# Tuning a nanobody against a hemerythrin-like protein

The target is a hemerythrin-like domain-containing protein from Ignavibacteriota.

Target sequence: MQFLEWNDTYNIGVKEIDNQHRGLFDIISKLFTSRMVEPDGKYFFLTLNKFAEYAQVHFSTEERYMQEAQYPKFEEHQREHNLFIAQVLQYVREVQNKKPDIENKTLVFLKEWYLAHILGTDRDLEIFFKTKGFK

Starting nanobody sequence: QVQLVESGGGLVQPGGSLRLSCVDSRSIPNILQRNWYRQAPGKERELVAALFLAGTTIYADSVKGRFTISRDNAKNTVYLQMRDLKPEDTAVYYCNLIPLGRSGRTPWGQGTQVTVSS

This is the structural model for those sequences.
């Protein structure tokens, strides 16, 4: 059973961004396994907060590269980042309040959103960065 | 050749309703995310609504509570139900899919015009 597996085809060709994408996958995998480590959900909650913090750092990194390169779709991309963070923060609150089935719902959302972001929105960025020669 | 066809736009008065449709004629498998975007004159295209594979939805703040994204997998169709339309909703609306794999998001189609005027 592999809830979320890294695939090298997810790399967009900018090393710092690619390393952070892999790091986010690792944290999502830890979220998945955390429910086996501690039965009261404390470890899941702490790991979710770590994910939210790392995601914000990662988005700031992507946004810095986009601004440096004068990426024409910067605002569109940044709005998607903002919507994601708002949803994650809502899940943090719901996990803290121990809403039923919320851990599984959170995991599924993180997996789906993150894969779609890399394969869709970040694909647009990958194409642009190749025209600029970023590595 | 992947081609999405948006339809259902039109001229409507404030407070009115429209339902947009987006048909995927190629029946693309393994769709991670289904989107509606809109672009008003002179503005950047913006995400309006997203529907993820397991059913989670995300909406832009400006349309929350008024718009609903949905799908009919048997018809390969994505819908955007718009209620309580306002002049600021005037835009060309586009759908877009993000499949699993490296093909990337689907190309933008012609879109469907929604005009809300008194």
């Amino acid at each position: 059973m592999q809830f979320l597996e890294w695939n090298d085809t997810y790399n967009i060709g900018v090393k710092e961004i690619d390393n952070q994408h892999r790091g986010l996958f690792d944290i999502i995998s830890k979220l998945f396994t955390s429910r086996m480590v501690e039965p009261d959900g404390k470890y899941f909650f702490l790991t979710l907060n770590k994910f939210a913090e790392y995601a914000q750092v990662h988005f700031s990194t992507e946004e810095r590269y986009m601004q440096e390169a004068q990426y024409p779709k910067f605002e569109e991309h940044q709005r998607e980042h903002n919507l994601f963070i708002a949803q994650v923060l809502q899940y943090v609150r719901e996990v803290q309040n121990k809403k039923p089935d919320i851990e599984n719902k959170t995991l599924v959302f993180l997996k789906e959103w993150y894969l779609a972001h890399i394969l869709g929105t970040d694909r647009d960025l990958e194409i642009f960065f190749k025209t600029k020669g970023f590595k | 050749q992947v081609q999405l066809v948006e339809s259902g736009g039109g001229l409507v008065q404030p407070g009115g309703s429209l339902r947009l449709s987006c048909v995927d004629s190629r029946s693309i498998p393994n769709i991670l995310q289904r989107n509606w975007y809109r672009q008003a004159p002179g503005k950047e295209r913006e995400l309006v609504a997203a529907l993820f594979l397991a059913g989670t939805t995300i909406y832009a703040d400006s349309v929350k509570g008024r718009f609903t994204i949905s799908r009919d997998n048997a018809k390969n169709t994505v819908y955007l139900q718009m209620r309580d339309l306002k002049p600021e909703d005037t835009a060309v609306y586009y759908c877009n899919l993000i499949p699993l794999g490296r093909s990337g998001r689907t190309p933008w189609g012609q879109g469907t015009q929604v005009t809300v005027s008194s």

All structures and binding outcomes here are computer predictions, not measurements.

## 1. Does L53Y/G104R weaken predicted binding?

Yes, severely: the variant has no reliable binding position, and the starting design remains the incumbent. In that design, the backbone of L53, in the nanobody's CDR2 loop, hydrogen-bonds to target E112, while G104 in CDR3 grazes target L119 and R123. An arginine might crowd that spot or repel R123, but either substitution could be responsible.

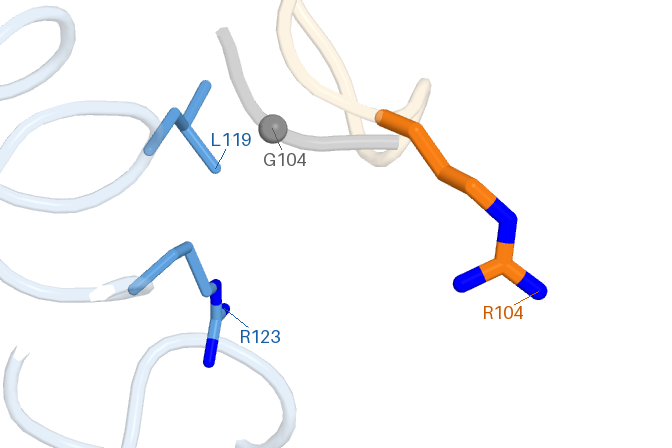
G104R near target L119 and R123, with the old residue in gray, the new one in orange and the target's in blue. Here and below, any dashes link polar atoms that lie close in one sampled model; a bond that most other predictions lack is treated as absent in the text.

## 2. Is I98P expected to keep, gain or lose binding?

It is likely to lose a great deal. I98 in CDR3 rests against target A116 and G120, and the proline variant cannot be placed with confidence. Those small residues probably leave a shallow hollow that isoleucine fills, whereas proline has less reach and constrains the backbone.

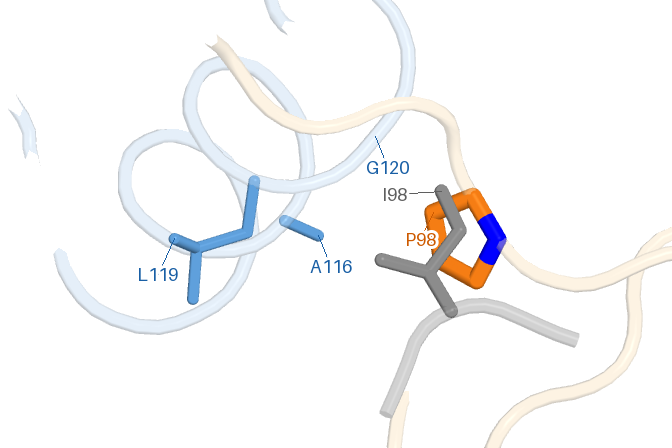
I98P laid onto the earlier design's pose, beside target A116, L119 and G120.

## 3. Does F52Y/L53S compromise modelled binding?

It doesn't; it strengthens it, and both CDR2 substitutions enter the incumbent. Y52 keeps phenylalanine's packing against target F109, E112 and W113 and adds a hydrogen bond to W113. S53 retains the backbone hydrogen bond to target E112 and adds another. Either new hydroxyl could account for the gain.

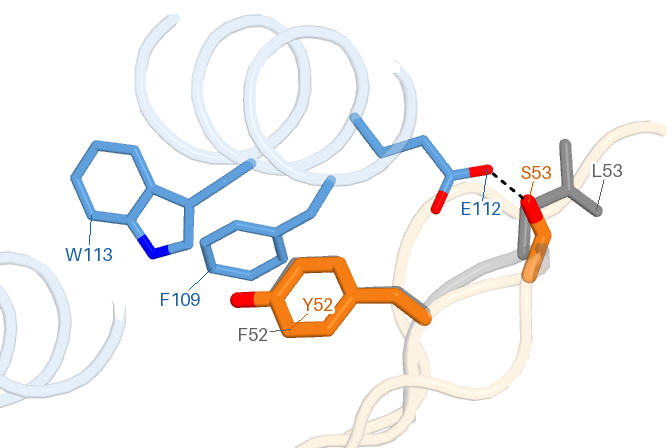
F52Y/L53S beside target F109, E112 and W113.

## 4. Is Y52F/I98L predicted to weaken binding?

Yes, sharply, and no convincing complex emerges. Y52F removes the hydroxyl available to target W113, while I98L reshapes the side chain lying on target A116 and G120. Since the starting design accommodates phenylalanine, suspicion falls on leucine's different branching, though I98L is never tested alone.

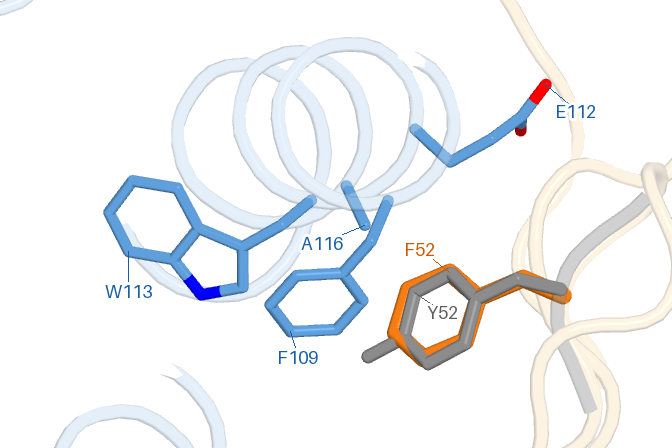
Y52F beside target F109, E112, W113 and A116.

## 5. Should we expect Q33V to keep, gain or lose binding?

It is likely to gain, and V33 is carried forward. This CDR1 position touches target A116 both before and after, and a compact, nonpolar valine plausibly suits alanine's methyl group better than glutamine does. Nanobody framework residue E44 also picks up a hydrogen bond to the backbone of target E75.

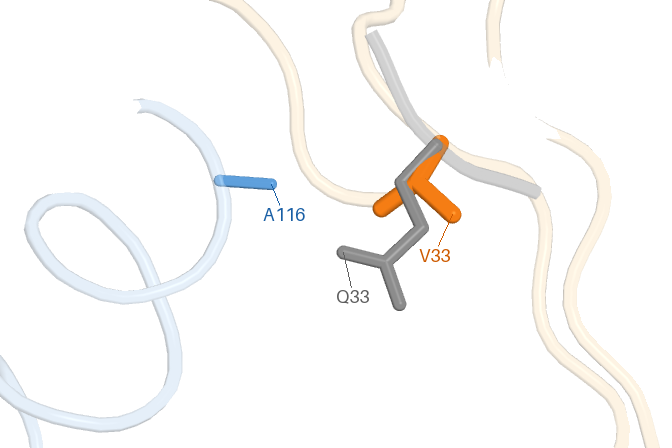
Q33V beside target A116.

## 6. Does P99R compromise predicted binding?

No, it improves it, giving a new incumbent. Proline and arginine at this CDR3 position both only brush target L119, so direct contact doesn't explain the gain. In CDR2, however, A54 now meets target V108, and T56 touches target Q87 and hydrogen-bonds to Y91, while the nanobody's E44 loses its recent bond. Replacing proline may let the nanobody settle differently.

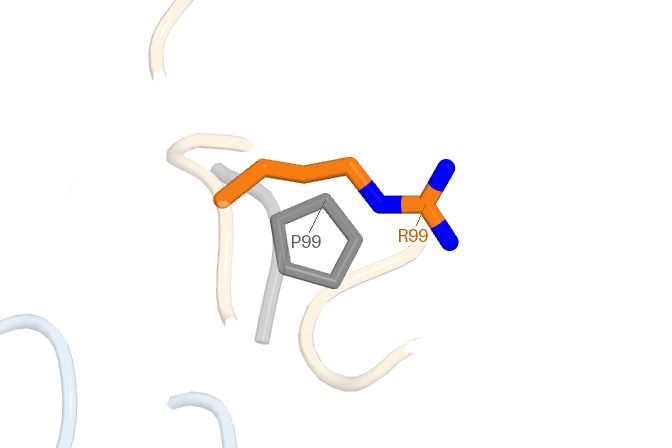
P99R, with no target residue close enough to draw.

## 7. Does V33W/Y52T weaken computed binding?

Yes, drastically, leaving no dependable placement. Tryptophan adds considerable bulk where V33 meets target A116, and threonine removes the ring lying against target F109, E112 and W113. Overfilling one site or underfilling the other could each explain the loss.

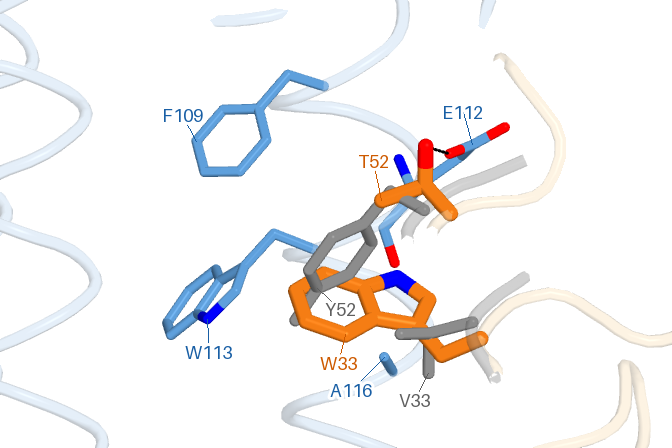
V33W/Y52T near target F109, E112, W113 and A116.

## 8. Is Y52W/T56L likely to keep, gain or lose binding?

A large loss is predicted, with the binding position left uncertain. Tryptophan preserves aromatic character at nanobody position 52 but may be too large for tyrosine's place. Leucine cannot reproduce the hydrogen bond from T56 to target Y91. This trial cannot separate the two effects.

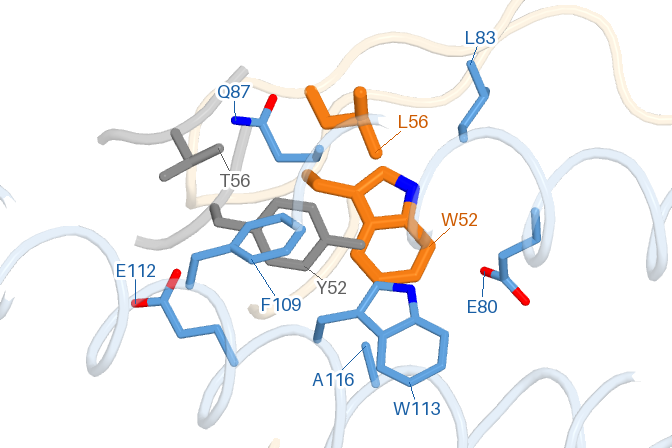
Y52W/T56L among target residues including Q87, F109, E112 and W113.

## 9. Does T56L alone compromise predicted binding?

Yes, badly, although a complex is still modelled. L56 keeps contact with target F109 and reaches K105, but gives up Q87 and the hydrogen bond to Y91. The nanobody also loses packing from V33 and A54, while its R45 gains a backbone hydrogen bond to target R79. A small polar side chain appears to suit position 56 better than extra hydrophobic bulk.

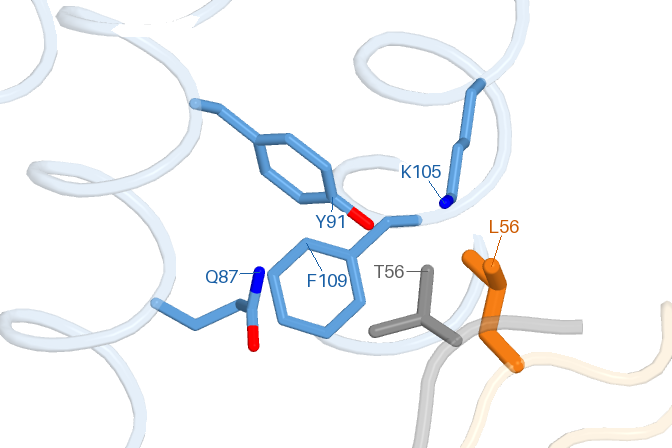
T56L beside target Q87, Y91, K105 and F109.

## 10. Does Y52H weaken modelled binding?

Yes, greatly, and the variant finds no trustworthy fit. Histidine's ring is smaller and more polar than tyrosine's, so it probably covers target F109 and W113 poorly. Being aromatic does not seem to be enough here.

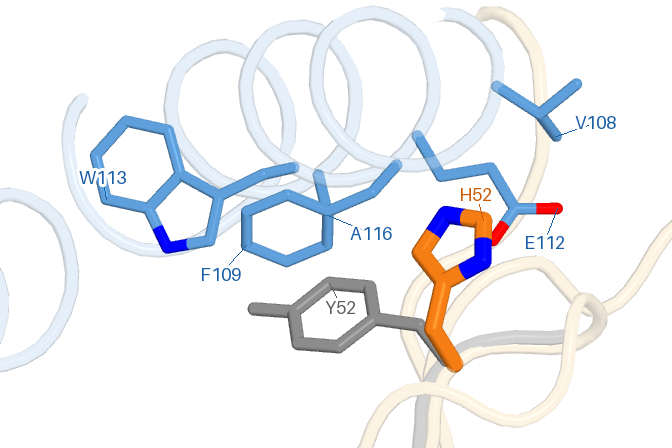
Y52H laid onto the earlier design's pose, near target V108, F109, E112, W113 and A116.

## 11. Is S53G/L100F expected to keep, gain or lose binding?

It is likely to keep about the same binding, so the incumbent stays. Nanobody S53 by now holds target E112 only through a backbone hydrogen bond, which glycine preserves. In CDR3, F100 presses on target L115, which leucine only skims, and framework Y37 gains packing on target E80. These gains may be offset as V33 leaves target A116 and Y52 loses its bond to target W113.

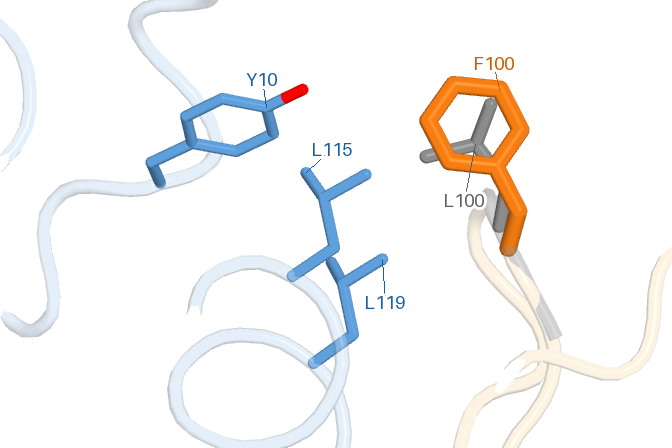
L100F beside target Y10, L115 and L119.

## 12. Is G104T predicted to compromise binding?

Yes, heavily. Where glycine hardly reaches target L119, threonine packs against it and hydrogen-bonds to its backbone, yet nanobody I98 loses its hold on target L119 and G120. The added side chain may push CDR3 out of position, trading valuable packing for a lesser contact.

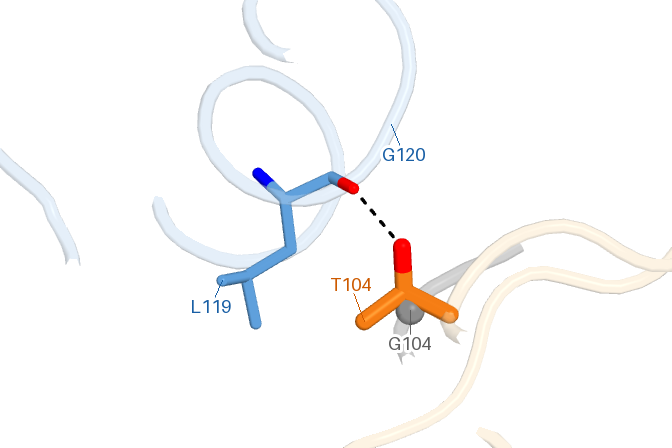
G104T beside target L119 and G120.

## 13. Does S53N/G101S weaken predicted binding?

No, it strengthens it, and both substitutions join the incumbent. N53 keeps the backbone hydrogen bond to target E112, and S101 in CDR3, like glycine, only grazes target L119. Framework Y37 and E44 gain packing on target E80 and K73, respectively, while three nanobody-to-target contacts disappear: V33 to A116, I98 to L119, and the Y52 hydrogen bond to W113. These mixed changes don't clearly explain the gain or single out either substitution.

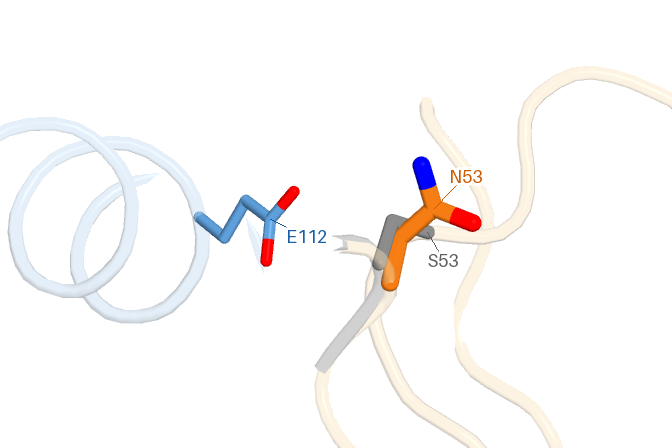
S53N beside target E112.

## 14. Should we expect T57N/S101Y to keep, gain or lose binding?

It is likely to lose binding and is set aside. Before and after, position 57 in CDR2 sits at the fringe of target Q87, and position 101 at the fringe of target L119. Elsewhere, nanobody Y52 regains its hydrogen bond, I98 and R102 gain packing, and Y37 loses packing on target E80. The contacts give no clear reason for the decline.

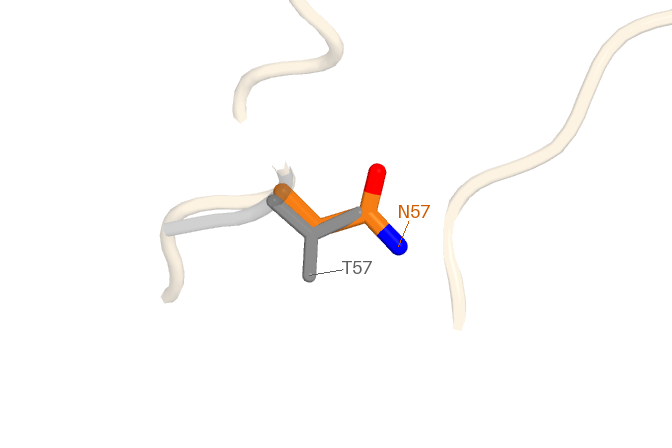
T57N, with no target residue near enough to show.

## 15. Does A54R compromise computed binding?

Yes, by a wide margin. Nanobody A54 tucks against target V108 and makes a backbone hydrogen bond to E112. Arginine instead forms a salt bridge with target E63 and a hydrogen bond to N82, while nanobody E44 and T56 lose packing. Such different partners suggest that the nanobody shifts because arginine cannot fit alanine's space.

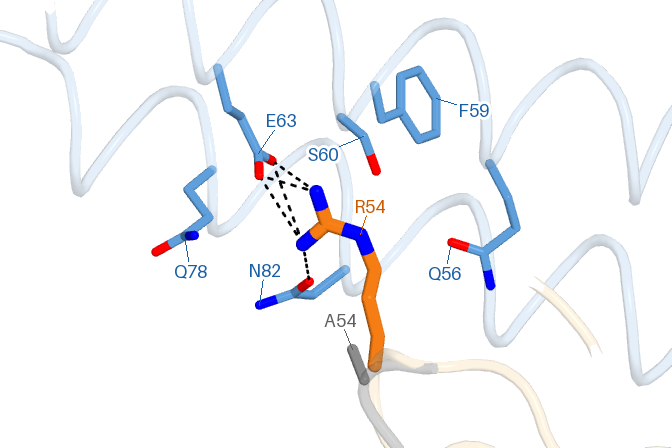
A54R with the old binder laid onto the new pose, near target residues including F59, E63 and N82.

## 16. Is L100I predicted to keep, gain or lose binding?

A loss is likely, so the incumbent stands. Its L100 now lies against target L115, whereas isoleucine manages only a glancing contact with L119. Branching closer to the backbone may keep it from reaching L115, as leucine and phenylalanine both can.

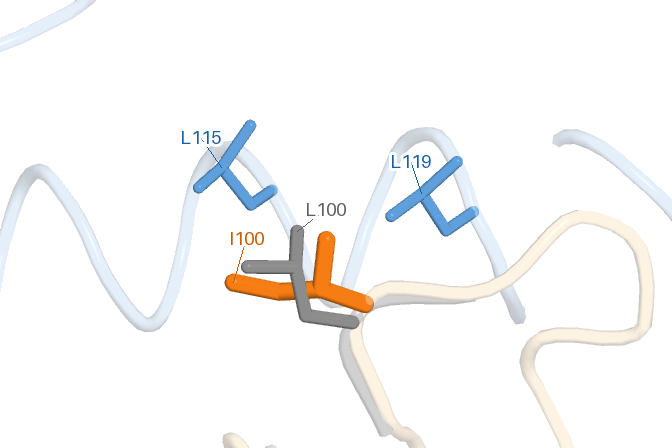
L100I beside target L115 and L119.

## What this target wants from a binder

The best design comes from trial 13. It carries Q33V/F52Y/L53N/P99R/G101S and is predicted to bind far better than the start, with a confidently modelled interface.

Final nanobody sequence: QVQLVESGGGLVQPGGSLRLSCVDSRSIPNILVRNWYRQAPGKERELVAALYNAGTTIYADSVKGRFTISRDNAKNTVYLQMRDLKPEDTAVYYCNLIRLSRSGRTPWGQGTQVTVSS

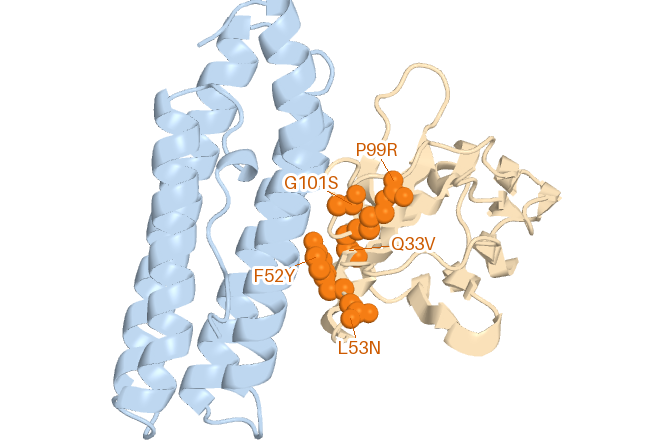
The final complex, with the target in pale blue, the nanobody in pale orange and side chains that differ from the start as orange spheres.

The predictions favor a CDR2 closely fitted to the target's helices. That means tyrosine at 52 against target F109 and W113, although its hydrogen bond is dispensable, a small alanine at 54 beside target V108, and threonine at 56 bonding to target Y91. Position 53 holds target E112 through the backbone and accommodates serine, glycine or asparagine.

Around target L115, A116 and G120, they favor nonpolar side chains of particular shapes, namely the nanobody's L32, I98 and L100. Valine at 33 and arginine at 99 help despite little direct contact in the final complex, and glycine is preferred at 104. Polar links from nanobody Y37 to target E80, and from R105 to target T121 and D124, appear in both the starting and final designs but go untested.

The predictions argue against proline at 98, histidine at 52, isoleucine at 100 and added bulk at 54, 56 or 104. On this surface, a new contact is no expected gain if it displaces packing that already fits.